Q: The target is a Roadblock/LAMTOR2 domain-containing protein from Candidatus Bathyarchaeota.

Target sequence: MVKKTRKQENATAIIVEEDELASNSEEDQVFTDLSEKLAEIRKEKGVIGYILRNTTSAMIDLKEPEKIVEYALFASRVMDSSREISNLFELGDIKSTVVEGKETNALCSNINGNQISIFMEKSVDHADISKRISP

Starting minibinder: SRRIRVEMDGEIDADGIVHARSEIEDPDGRRSVEEVTEPAQEVLPGLLAVPVPLTPTAPVPLPPWLEPGDRFRIRLEITDDGIRAFIEILNRQ

A: Every structure and binding outcome here is a computed prediction, not a measurement.

Q: The first step is V50I+E88Q. Binder V50 has no steady contact, and E88 grazes target T56 and S57. Does this improve predicted binding?

A: Yes, and the variant becomes the template. The pose shifts and binder F86 leaves target S57, but both new residues behave like the old ones, so contacts don't explain the gain.

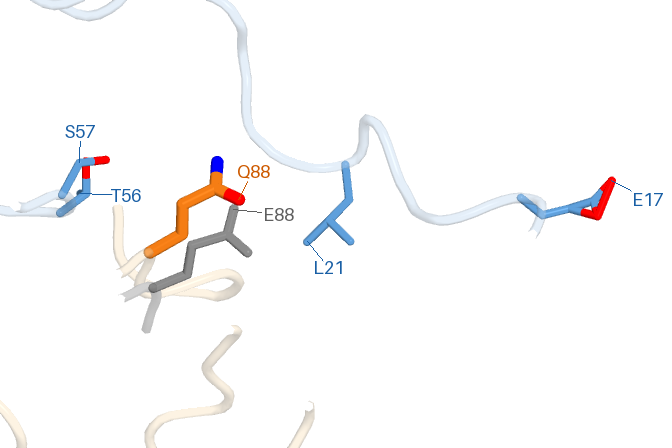
E88Q near target E17, L21, T56 and S57, with the old side chain gray, the new one orange and target residues blue. Each close-up shows one of several predicted models, with close polar atoms joined by dashes; the text follows the consensus of the predictions, so the two can differ.

Q: Binder P59 sits in a strand, without steady target contact. What is the predicted effect of P59V?

A: Positive, so it is kept. Valine brushes target I68 and V69. In the shifted pose, binder L44 and L47 meet target L73, and binder P61 meets target I68. Valine probably suits the strand better, helping it settle against this hydrophobic helix.

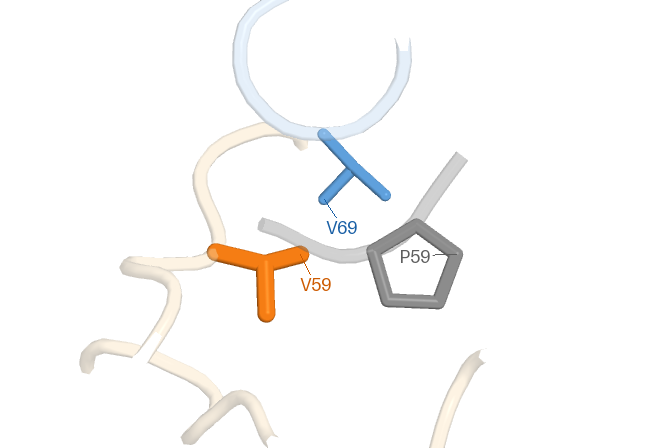
P59V near target V69, with the old binder laid onto the new pose.

Q: Next is L44I+R84K+A85G+I87N. Binder L44 touches target L73, R84 lies against target M59 and D61, and A85 and I87 form backbone hydrogen bonds with target I60 and A58. Is predicted affinity enhanced over the template?

A: No, diminished. The backbone bonds survive and K84 forms a salt bridge with target D61, but packing on target M59 and A58 is lost. Glycine and asparagine may also destabilize the pairing strand.

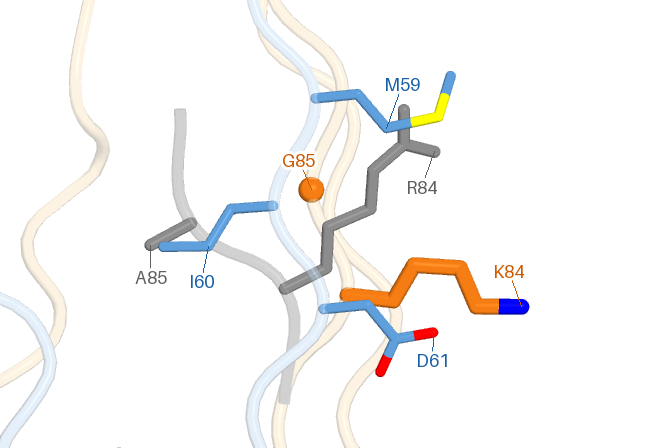
R84K and A85G beside target M59, I60 and D61.

Q: Binder A58 and I78 have no steady contacts, F86 rests on target F31 and M59, and I89 pairs with target T56. Would A58I+I78L+F86L+I89L impair predicted recognition?

A: No, it would improve, making this the template. Binder L86 and L89 retain those contacts, L78 packs against target P65, and I58 grazes target P65 and I68. Extra hydrophobic cover there may help, though no single replacement can take the credit.

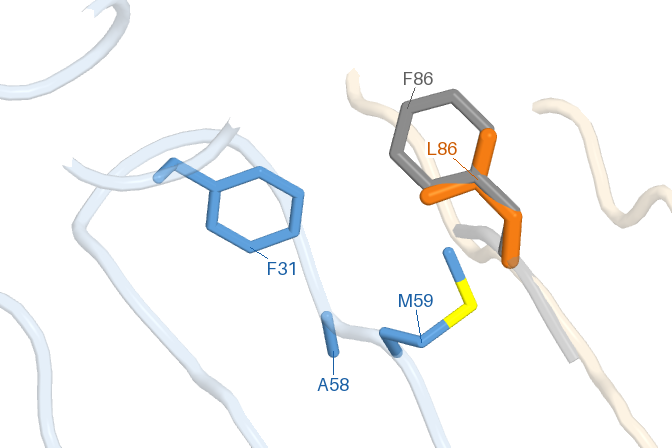
F86L beside target F31, A58 and M59, with the old binder laid onto the new pose.

Q: Binder L78 now rests on target P65. How does L78Q change predicted binding?

A: It leaves binding about as is, and the template stays. Glutamine only skims target P65, while binder residues 89 to 91 pick up target E20, L21 and A22 in a shifted pose. Either the leucine contact is dispensable or these gains offset its loss.

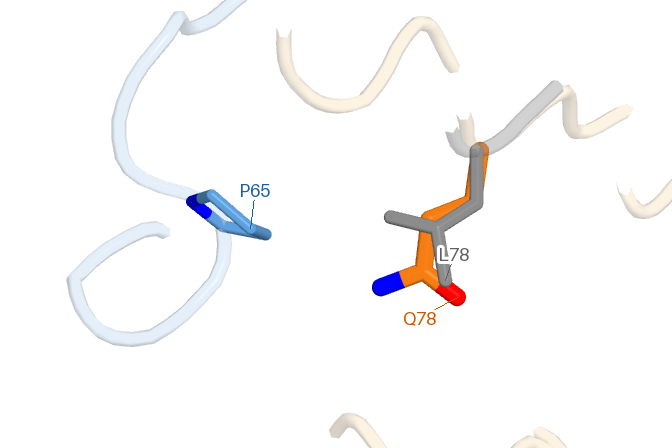
L78Q beside target P65.

Q: Binder I83 pairs with target L62 and nestles against P65 and I68. Binder Q88 grazes target T56 and S57, while R31 and L90 have no steady contacts. Does R31N+I83S+Q88R+L90P improve predicted binding?

A: No, it makes binding far worse. The binder docks differently, with S83 on target I94 and R88 salt-bridged to target E100. Losing the hydrophobic side chain at 83 plausibly undermines the original site, but it isn't tested alone.

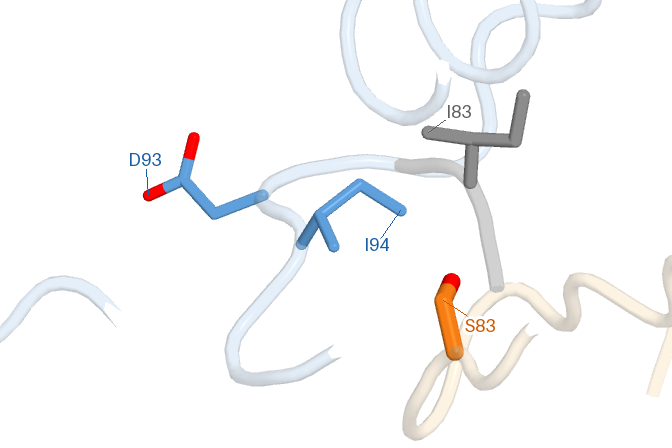
I83S near target D93 and I94, with the old binder laid onto the new pose.

Q: Binder L44 touches target L73 and R77. Binder I58 skims target P65 and I68, R75 skims target I15, and Q88 skims target T56 and S57. What is the predicted effect of L44A+I58A+R75F+Q88P?

A: Negative. Binder A44 keeps only target L73, A58 and F75 make no steady contact, and P88 still grazes its neighbors. The alanines probably give too little cover, and proline may distort the pairing strand.

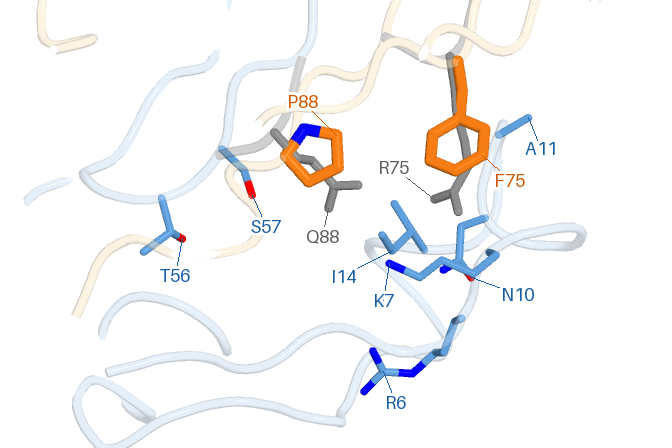
R75F and Q88P, with target R6, K7, N10, A11, I14, T56 and S57.

Q: Binder R92, near the chain's end, brushes target A22. Does R92Q show enhanced predicted affinity?

A: Yes, enhanced, and it joins the template. Glutamine brushes target T56 instead. The pose shifts, seating binder I58 on target P65 but breaking the salt bridge between binder D81 and target R42. With such mixed changes, the reason is unclear.

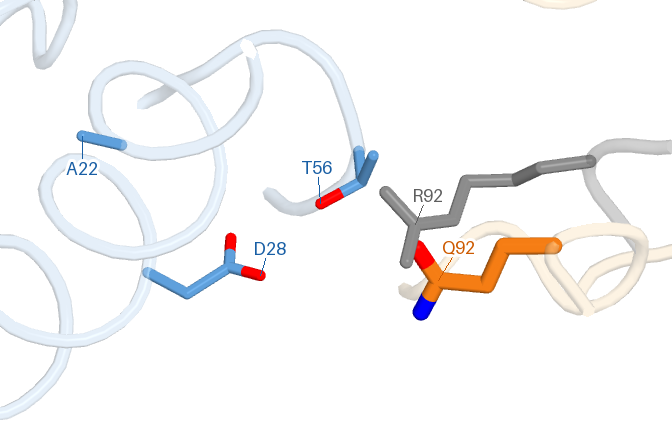
R92Q with target A22, D28 and T56.

Q: Binder L44 touches target L73, and P61 touches target I60 and I68. Binder R84 salt-bridges target D61, and A85 pairs with target I60. L44I+P61V+R84Y+A85L would impair predicted recognition: true?

A: True, severely; no reliable complex emerges. Tyrosine cannot supply the salt bridge, and leucine may crowd the paired strands, but both explanations are inferences.

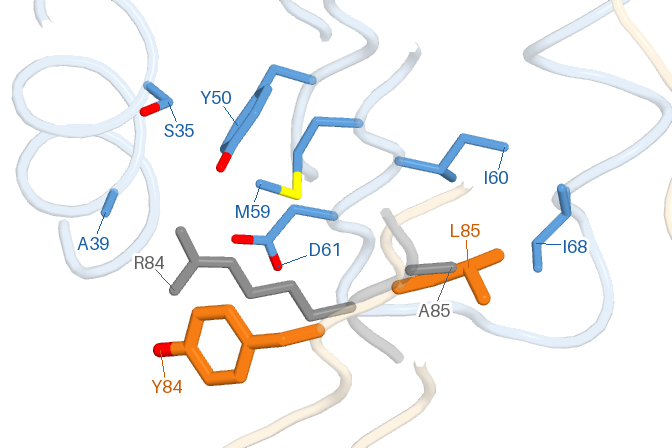
R84Y and A85L laid onto the earlier pose, near target Y50, M59, I60, D61 and I68.

Q: Binder L86 lies against target F31 and M59, and Q88 skims target T56 and S57. How does L86M+Q88V change predicted binding?

A: It erodes binding sharply, although both positions keep their partners. Elsewhere, binder I58 leaves target P65 and binder W65 loses its hydrogen bond to target N54, while other packing appears. These changes hardly explain so large a drop.

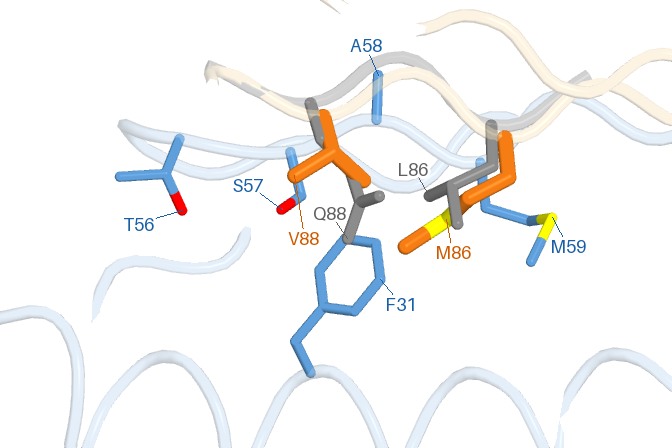
L86M and Q88V beside target F31, T56, S57, A58 and M59.

Q: Binder I58 and L78 both touch target P65. Does I58M+L78I improve predicted binding?

A: No, it makes binding worse. Methionine still reaches target P65, but I78 doesn't, and packing on target I60 and A58 loosens. Since L78Q is tolerated, the lost contact at 78 may not be the whole cause.

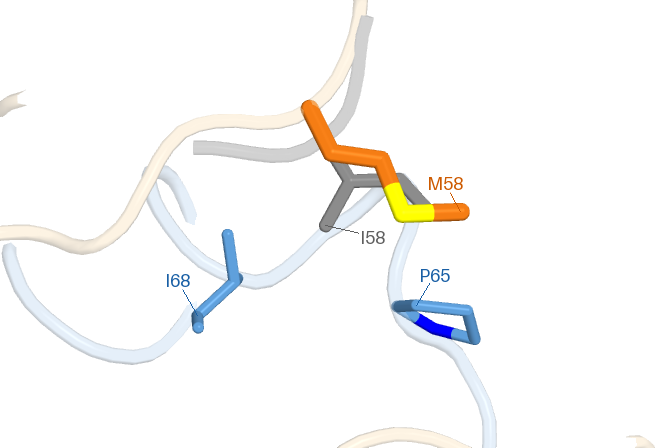
I58M beside target P65 and I68.

Q: Binder L44 touches target L73, V59 grazes target I68 and V69, V60 grazes target I60, and A85 pairs with that same residue. What is the predicted effect of L44Q+V59S+V60I+A85S?

A: Strongly negative, with no dependable pose. Polar groups now face a largely hydrophobic surface, where burying them is probably costly.

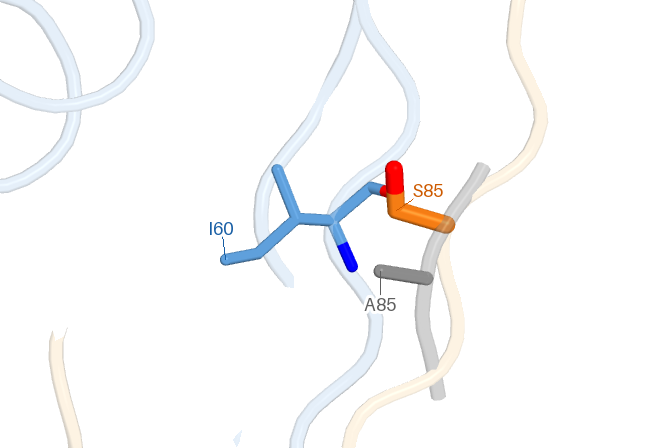
A85S laid onto the earlier pose, beside target I60.

Q: Take L86Y alone, replacing the binder leucine that sits on target F31 and M59. Is predicted affinity enhanced?

A: No, diminished. Tyrosine keeps both partners and adds target S57. Its bulk or its hydroxyl may fit this nonpolar patch less well, despite the added contact.

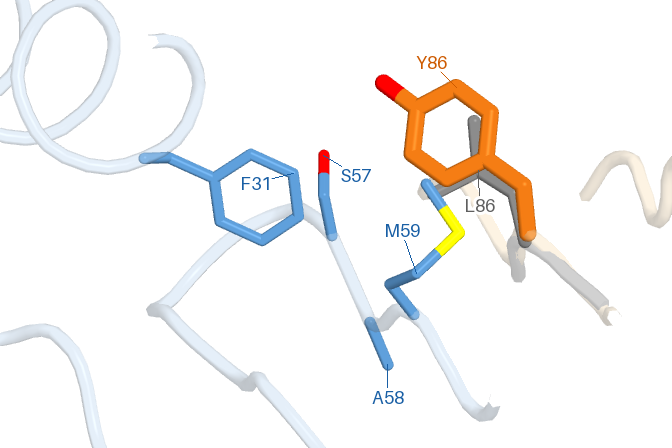
L86Y beside target F31, S57, A58 and M59.

Q: Binder S22 has no steady contact, I58 rests on target P65, V59 skims target I68 and V69, and Q88 skims target T56 and S57. Would S22V+I58P+V59S+Q88P impair predicted recognition?

A: Yes, greatly, and the binder's placement becomes uncertain. The prolines may strain the backbone, while serine removes hydrophobic surface facing the target helix.

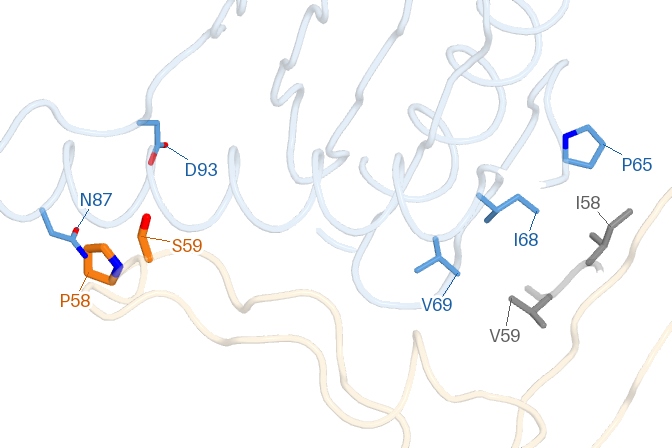
I58P and V59S laid onto the earlier pose, near target P65, I68 and V69.

Q: V59P restores the binder's original proline where valine brushes target I68 and V69. How does it change predicted binding?

A: It erodes binding. Proline actually packs against target V69, but the pose shifts and binder I58 leaves target P65. Both directions of this swap favor valine, suggesting that backbone geometry matters more here than direct contact.

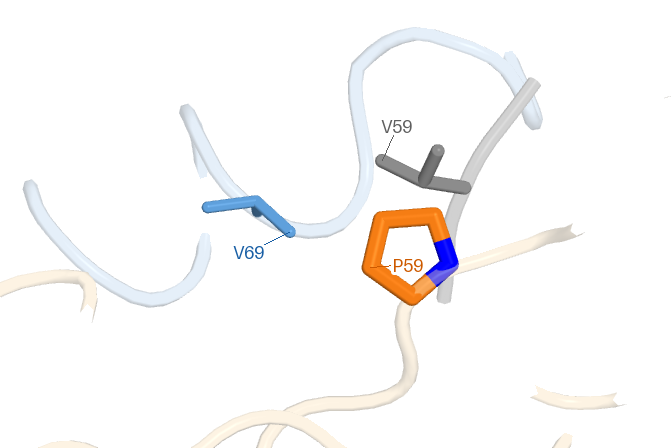
V59P beside target V69.

Q: Binder L44 touches target L73, P61 touches target I60 and I68, L86 touches target F31 and M59, and I87 pairs with and covers target A58. Does L44T+P61L+L86H+I87A improve predicted binding?

A: No, it makes binding worse. Binder T44 and H86 keep their partners, and L61 also reaches target A72. However, A87 retains only the backbone bond, and binder W65 loses target N54, T56 and S57. Those losses may outweigh the gains.

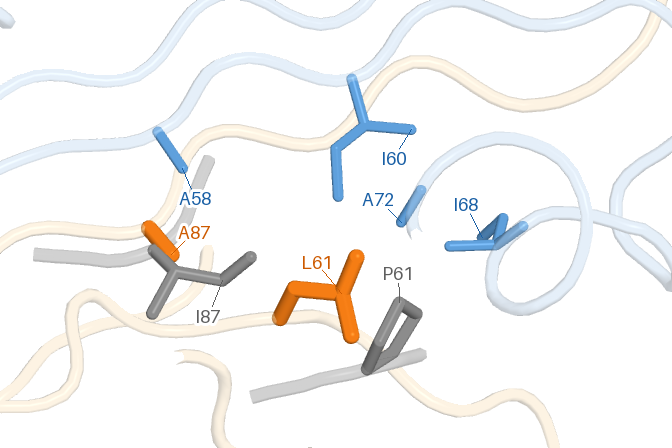
P61L and I87A near target A58, I60, I68 and A72.

Q: Binder A85 hydrogen-bonds to target I60 through its backbone. What is the predicted effect of A85D?

A: Strongly negative. This replacement alone leaves no credible pose, probably because it pushes a charge against the hydrophobic residues beneath the paired strands.

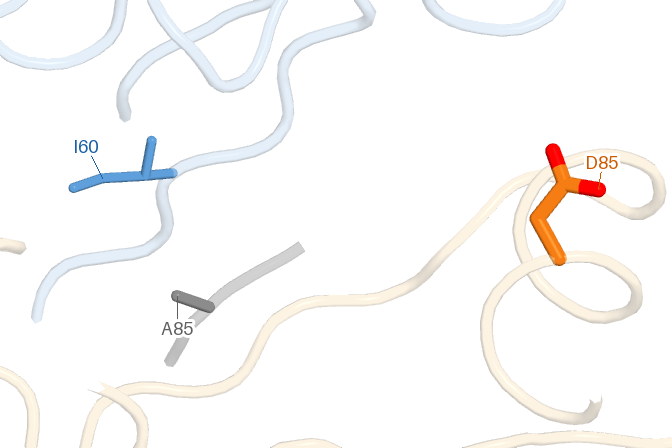
A85D laid onto the earlier pose, beside target I60.

Q: Binder D81 has a backbone hydrogen bond with target R42, and G82 skims target R42, L62, K63 and P65. Binder R84 salt-bridges target D61, and Q92 brushes target T56. Does D81I+G82T+R84E+Q92N show enhanced predicted affinity?

A: No, it is greatly diminished, and no trustworthy complex forms. Binder E84 would likely repel target D61, and losing glycine may strain the loop leading into the strand.

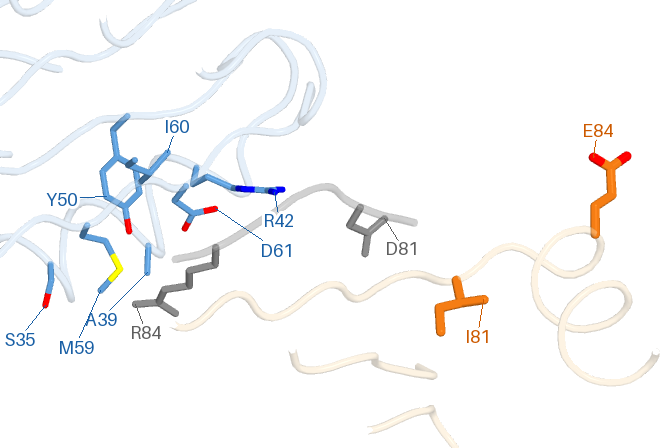
R84E and D81I laid onto the earlier pose, near target R42, Y50, M59, I60 and D61.

Q: Which design is best overall?

A: The template from step eight, carrying V50I+A58I+P59V+I78L+F86L+E88Q+I89L+R92Q. It is predicted to bind far better than the start, with a confidently modelled interface.

Final sequence: SRRIRVEMDGEIDADGIVHARSEIEDPDGRRSVEEVTEPAQEVLPGLLAIPVPLTPTIVVPLPPWLEPGDRFRIRLELTDDGIRALIQLLNQQ

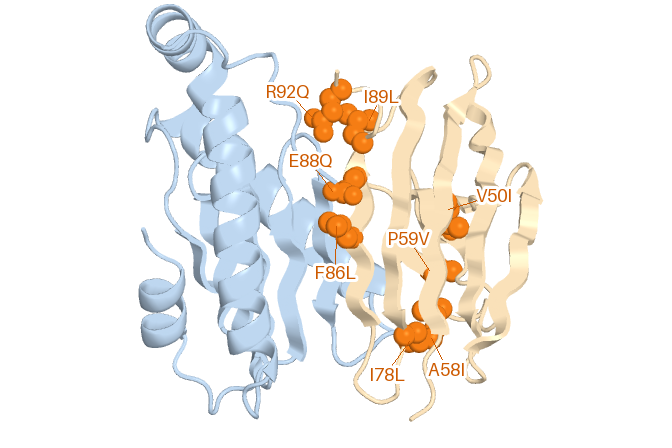
The final complex, with the target pale blue, the binder pale orange and side chains that differ from the start as orange spheres.

Q: What does this target want from a binder?

A: The predictions favor a strand running alongside the target's own, with binder I83, A85, I87 and L89 making backbone hydrogen bonds to target L62, I60, A58 and T56. They favor hydrophobic side chains at 83, 87 and 89, a small nonpolar one at 85, and leucine over tyrosine at 86, against target F31 and M59. Binder R84 complements target D61, and W65 covers the target's T55 to S57 stretch.

Beside that strand, the best model covers target P65, I68, V69 and L73 with nonpolar binder residues V43, L44, I58, P61 and L78, although 78 tolerates glutamine. Valine is favored at 59, and glutamine over arginine at 92.

The clearest things to avoid are aspartate at 85 and proline at 59. Proline at 88, a polar residue at 83 and loss of the positive charge at 84 also look unfavorable, though each appears only alongside other replacements.